Researcher: The target is a thioredoxin domain-containing protein from Bacteroidota.

Target sequence: MVCLVQAQSVRKVKITELETVIKQSQRPLVINFWATYCKPCLEEMPGLVKAAEQYSKDSVQLILVSLDLEEDYPDKVNSFVKRFKVKGMLYWLDEYDADYFCPRVDSSWSGAIPASLFVNNKTGYRSFQERALTASQVQLQIATMLAPARSQQ

Starting minibinder: MTLEEMLERVKDPQDQMVLMAIKAYKNVKEKKELDAEDISEYAKEARKKGFQIPPFTKAAAEKLLKKL

Modeller: All structures and outcomes here are computed predictions of the interface, not measurements.

Researcher: If we make A59K in the binder, do we lose affinity?

Modeller: No, we are predicted to gain it. Ala59, in helix 4, has no steady contact, whereas lysine reaches the target's Ser108. That reach probably outweighs lost packing against the target's Ala98 and Ala112. This mutant becomes the incumbent.

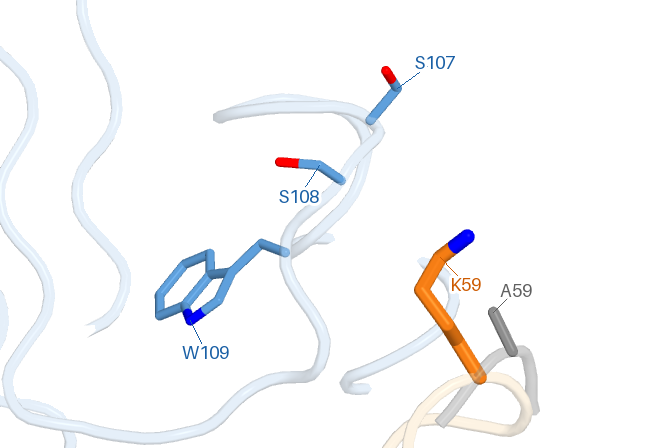
A59K, with the old side chain gray, the new one orange, and target Ser107, Ser108 and Trp109 blue. Each close-up shows one of several predicted models, with close polar atoms joined by dashes; only those that persist from model to model count as bonds in the text.

Researcher: Does K44Y/P54S attach better than the incumbent?

Modeller: No, it is predicted to attach far less well, and its placement is uncertain. Tyrosine cannot keep the salt bridge from Lys44, in helix 3, to the target's Asp97. Serine may loosen the binder's loop, where Pro54 grazes the target's Ile113. Either could be responsible.

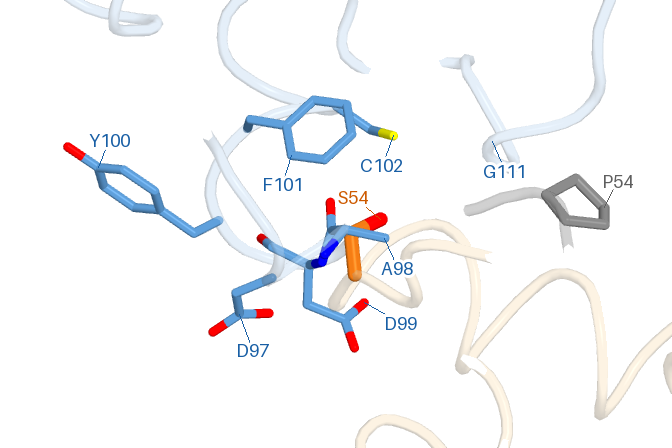
P54S laid onto the earlier pose, near target Asp97 through Cys102 and Gly111.

Researcher: Describe how A60G binds compared with the incumbent.

Modeller: It is predicted to bind more tightly, and we keep it. Ala60, in helix 4, rests against the target's Ser110, which glycine only brushes. Removing the methyl may let the neighboring loop settle: binder Pro54 now packs against target Ile113, and binder Thr57 hydrogen-bonds to the backbone of target Trp109.

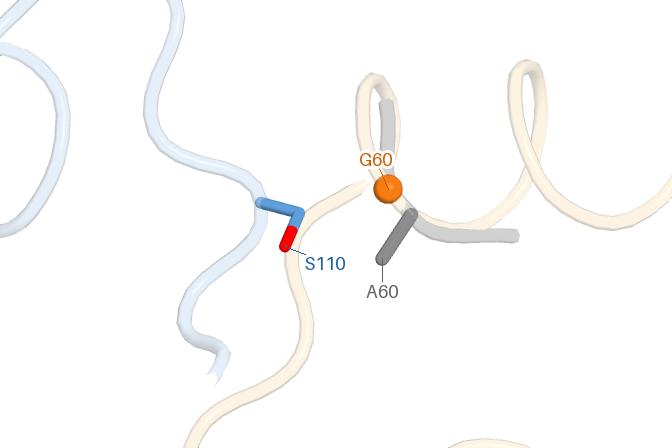
A60G beside target Ser110.

Researcher: If we make P54F, do we lose affinity?

Modeller: Yes, predicted affinity falls sharply. Phenylalanine touches the target's Gly111 and Ala112 as well as Ile113, but binder Pro55 loses Gly111. Proline's compact, rigid ring probably shapes this loop in a way extra contact cannot replace.

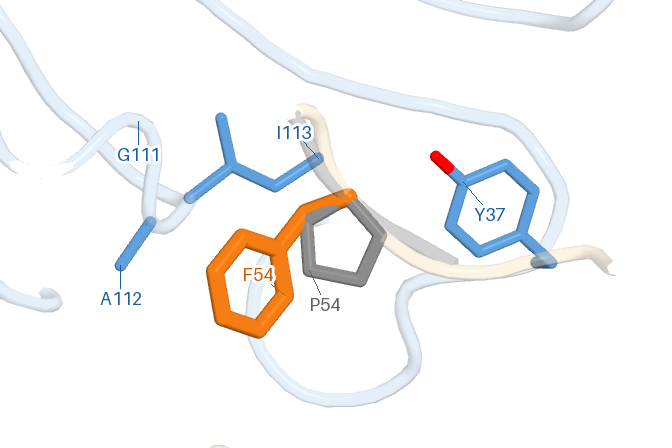
P54F with target Tyr37, Gly111, Ala112 and Ile113.

Researcher: Does Q14M/F51E/T57R/K59E attach better?

Modeller: No, far less well in the prediction. Met14, in helix 2, loses glutamine's hydrogen bond to the backbone of target Ile113. Glu51, like phenylalanine, only skims target Leu69. Arg57 gains a salt bridge to target Asp99 but loses threonine's hydrogen bonds to target Ser110, while Glu59 brings negative charge near that same aspartate. No single mutation can be blamed.

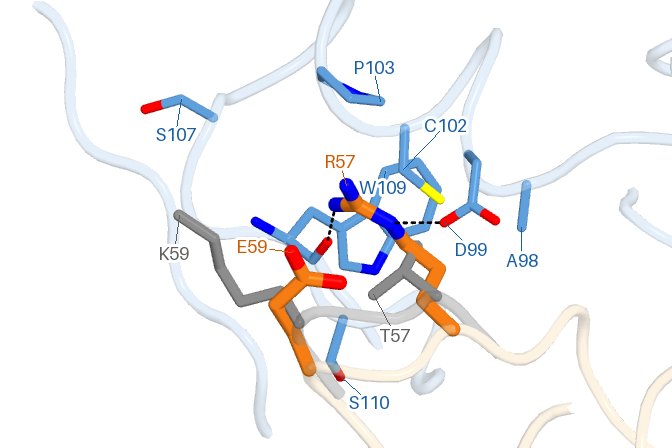
T57R and K59E near target Asp99, Ser107, Trp109 and Ser110.

Researcher: How does F56H compare with the incumbent?

Modeller: Predicted binding is about the same. Either ring at this loop position makes only glancing contact with the target's Ala98 and Ser110, so Phe56 stays.

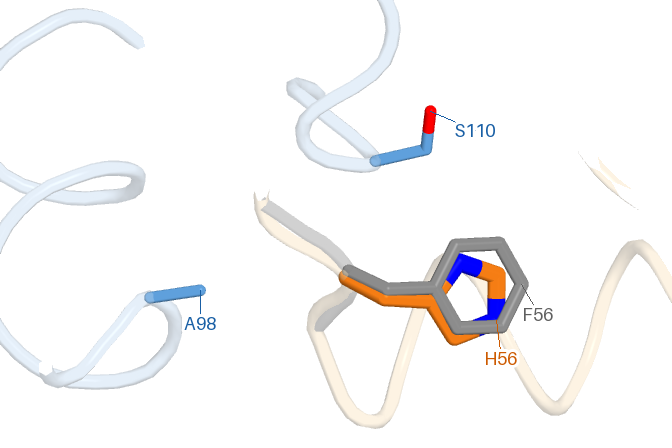
F56H with target Ala98 and Ser110.

Researcher: Do we lose affinity with K58E?

Modeller: No, predicted affinity is kept. This helix 4 residue hydrogen-bonds to the target's Asp99 through its backbone, which probably explains why reversing the charge matters little. Lys58 stays.

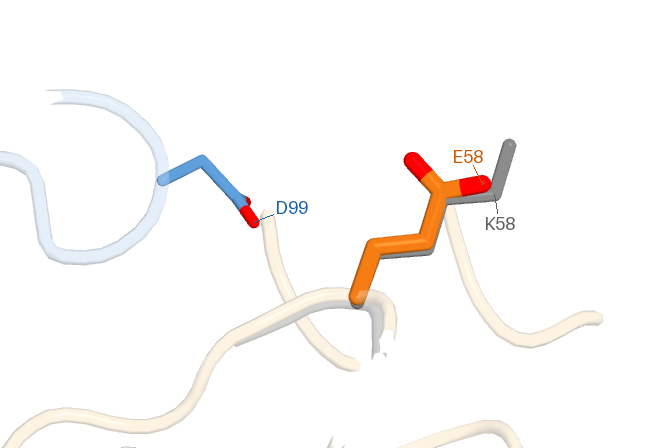
K58E beside target Asp99.

Researcher: Does Q52G attach better than the incumbent?

Modeller: No, it is predicted to attach less well. The binder's loop residue Gln52 lies against target Tyr37 and hydrogen-bonds to target Asp72. Glycine gives up the bond and most of the packing, suggesting this site needs a side chain with reach.

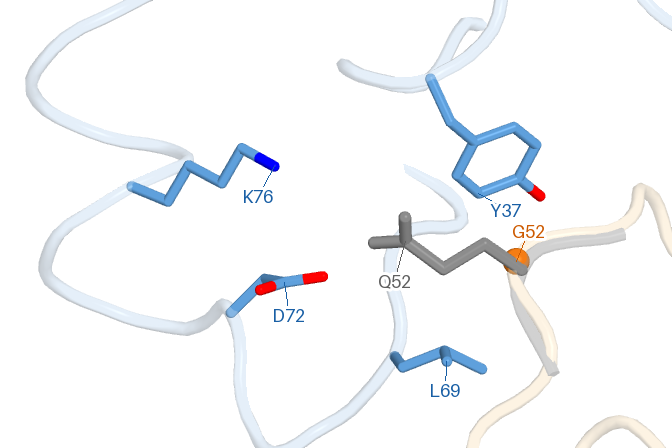
Q52G with target Tyr37, Leu69, Asp72 and Lys76.

Researcher: Describe how K59Q binds.

Modeller: Much like the incumbent, by prediction. Both side chains touch the target's Ser108 and hydrogen-bond to its Ser107 backbone, so the positive charge seems dispensable. Binder Thr57 loses its bond to target Trp109 without evident cost. We retain lysine.

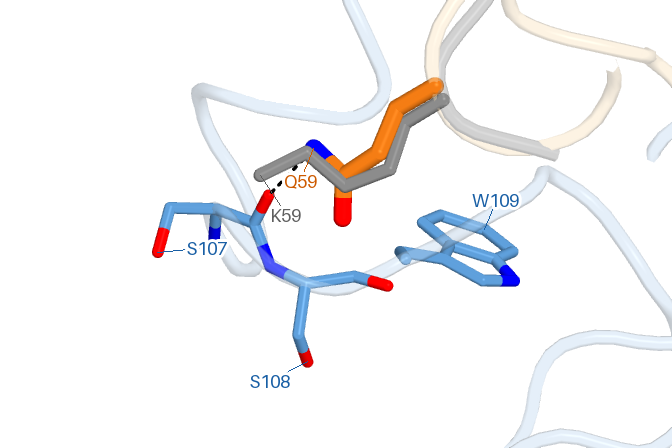
K59Q with target Ser107, Ser108 and Trp109.

Researcher: If we make V18I, does affinity drop?

Modeller: No, it is expected to hold. Neither residue at this helix 2 position has steady target contact, though binder Pro55 loses its packing against target Gly111. Val18 stays.

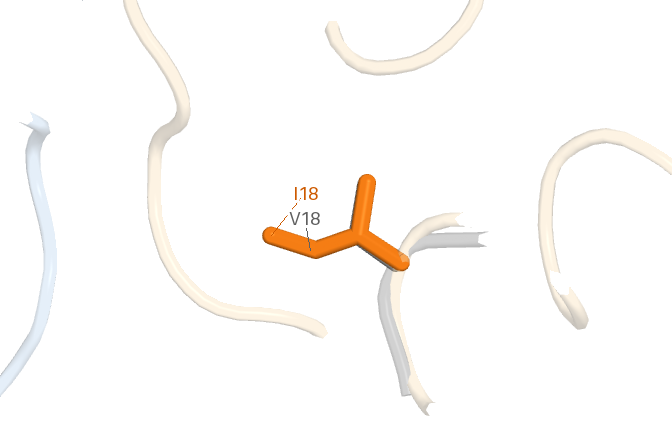
V18I, with no target residue close enough to draw.

Researcher: Does F51L attach better?

Modeller: No, about as before in the model. Both residues only skim the target's Leu69 from the loop. Binder Met17 gains contact with target Tyr37, and binder Ser40 a hydrogen bond to target Asp99, without a clear benefit. The incumbent stands.

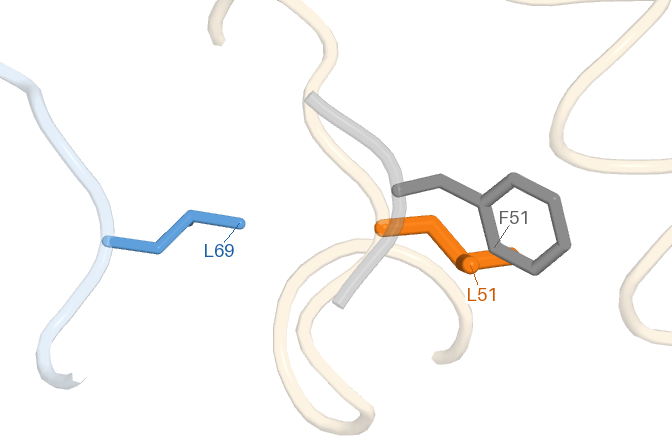
F51L beside target Leu69.

Researcher: How does K49A/Q52K bind compared with the incumbent?

Modeller: More tightly, the prediction says, and both mutations carry forward. Position 49, in helix 3, has no steady contact either way. Lys52 keeps the packing against target Tyr37 and forms salt bridges with target Glu71 and Asp72, despite the like charge of target Lys76 nearby. That pairing is a plausible cause, but neither mutation appears alone.

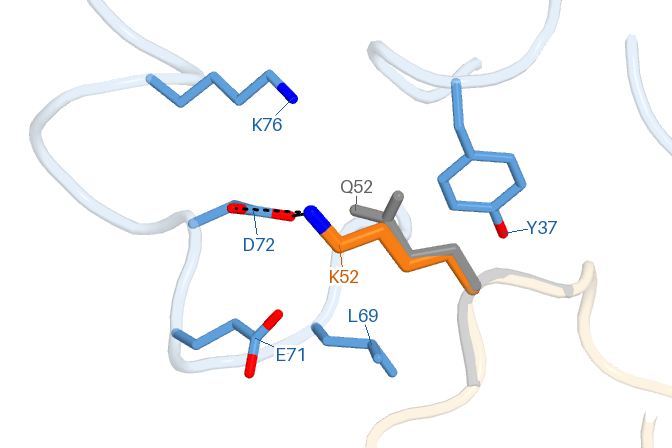
Q52K with target Tyr37, Leu69, Glu71, Asp72 and Lys76.

Researcher: Do we lose affinity with K66E?

Modeller: No, computed affinity is kept. Neither lysine nor glutamate at this helix 4 position steadily contacts the target, and the incumbent stands.

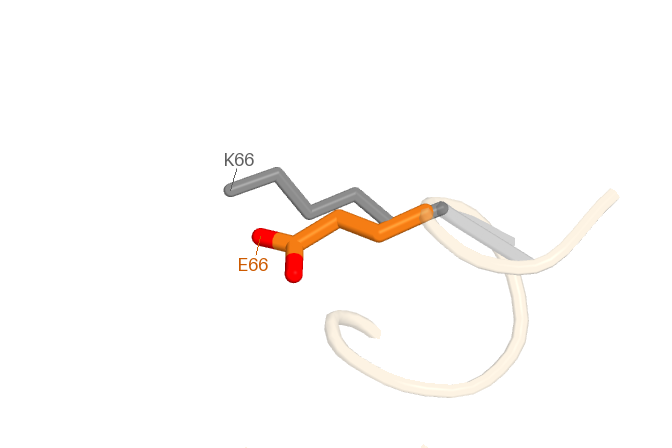
K66E, with no target residue close enough to draw.

Researcher: Does V28G/I39L/F51W/K66E attach better?

Modeller: Yes, it is predicted to, and it becomes the incumbent. The contacts don't explain why. Binder positions 28 in a loop, 39 in helix 3 and 66 make no steady contact before or after, and Trp51 still just grazes target Leu69. Binder Ser40 gains a hydrogen bond to target Asp99, but that also appears with F51L, to no clear advantage.

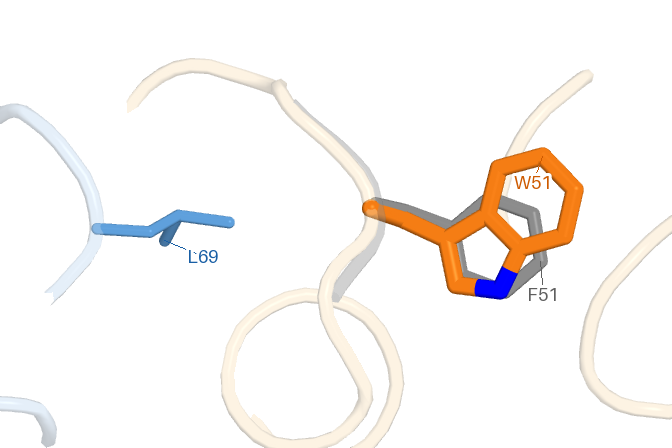
F51W beside target Leu69.

Researcher: Describe how K44R/K59T binds.

Modeller: It is modelled to bind about as the incumbent does. Arg44 keeps the salt bridge to target Asp97 and adds another to Asp99, but loses lysine's packing against target Tyr96, perhaps an even trade. Thr59 still touches target Ser108. Neither is adopted.

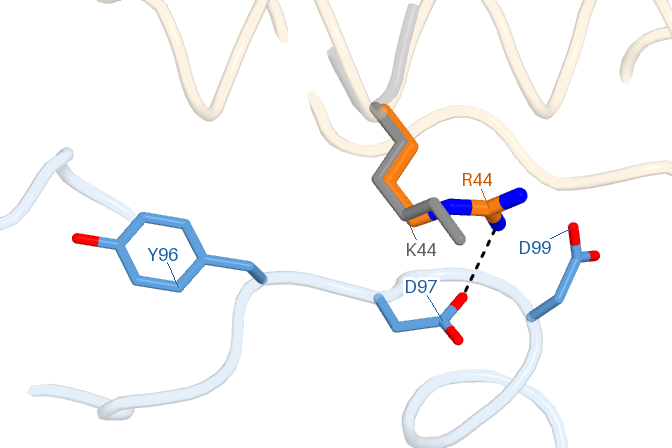
K44R with target Tyr96, Asp97 and Asp99.

Researcher: If we make K58H, do we lose affinity?

Modeller: No, predicted affinity holds. Histidine keeps the backbone hydrogen bond to target Asp99, although binder Ser40 loses its own bond to that residue. Lys58 stays.

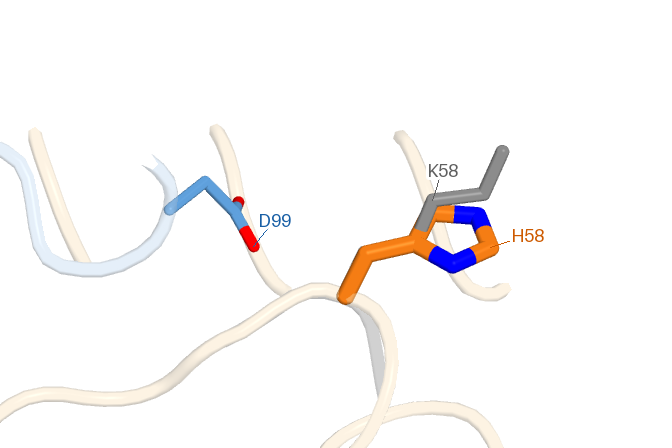
K58H beside target Asp99.

Researcher: Does K58Q attach better?

Modeller: No, about as before by prediction, so the incumbent stands. The backbone bond to target Asp99 again survives, and new contact between binder Lys59 and target Ser107 makes no clear difference.

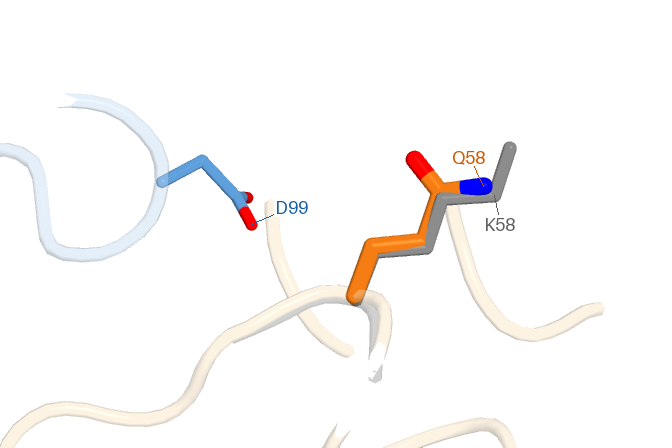
K58Q beside target Asp99.

Researcher: How does T57M bind compared with the incumbent?

Modeller: Far more weakly in the prediction, which cannot place it reliably. The binder's loop residue Thr57 nestles against target Ala98, Asp99 and Cys102 and hydrogen-bonds to the backbone of target Trp109 and Ser110. Methionine is longer and lacks the hydroxyl, so it probably neither fits nor bonds there. We keep threonine.

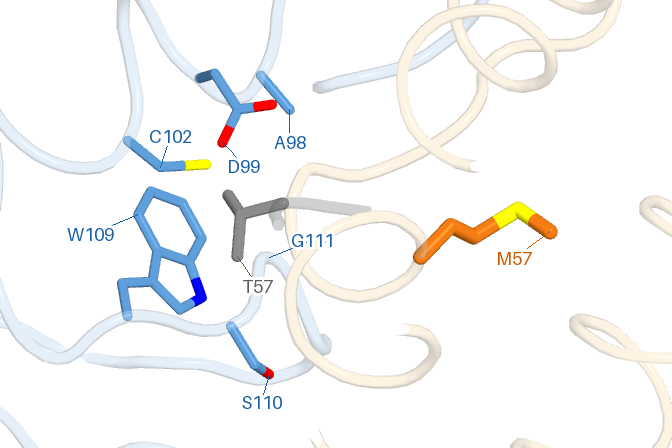
T57M laid onto the earlier pose, near target Ala98, Asp99, Cys102, Trp109 and Ser110.

Researcher: Which design is best overall?

Modeller: The one carrying V28G/I39L/K49A/F51W/Q52K/A59K/A60G/K66E. It is predicted to bind far better than the start, with a confidently modelled interface.

Final sequence: MTLEEMLERVKDPQDQMVLMAIKAYKNGKEKKELDAEDLSEYAKEARKAGWKIPPFTKKGAEKLLEKL

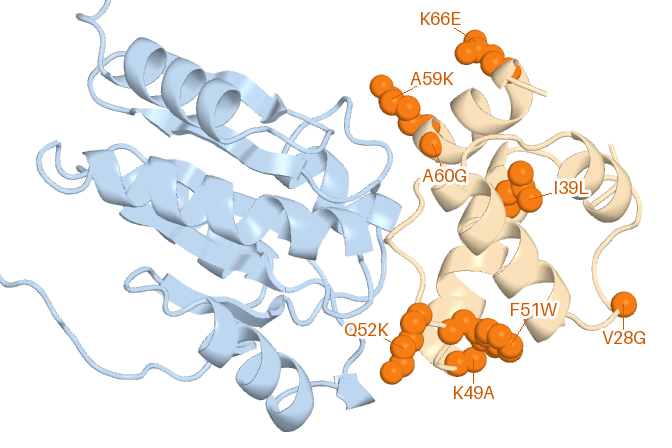
The final complex, target pale blue and binder pale orange, with changed side chains as orange spheres.

Researcher: What does this target want from a binder?

Modeller: The predictions favor a closely fitted loop, with Pro54 against target Ile113, Pro55 against target Leu67, Phe101 and Gly111, and a small, hydrogen-bonding Thr57 at the backbone of target Trp109 and Ser110. Just beyond it, they favor glycine at binder position 60 and a polar side chain at 59 that reaches target Ser108.

Around that loop, the best design pairs positive charges with the target's acids: lysine or arginine at 44 for Asp97, and lysine at 52 for Asp72, lying against Tyr37. Binder Gln14 bonds to the backbone of target Ile113, while binder Arg47 and Lys48 cover target Leu69 and Tyr96, though none of these is varied alone. Binder position 58 works through its backbone and accepts varied side chains.

The predictions argue against bulky replacements for Pro54 or Thr57 and against stripping the side chain from position 52. Negative charge at 59, close to target Asp99, is also suspect, though it appears only alongside other mutations.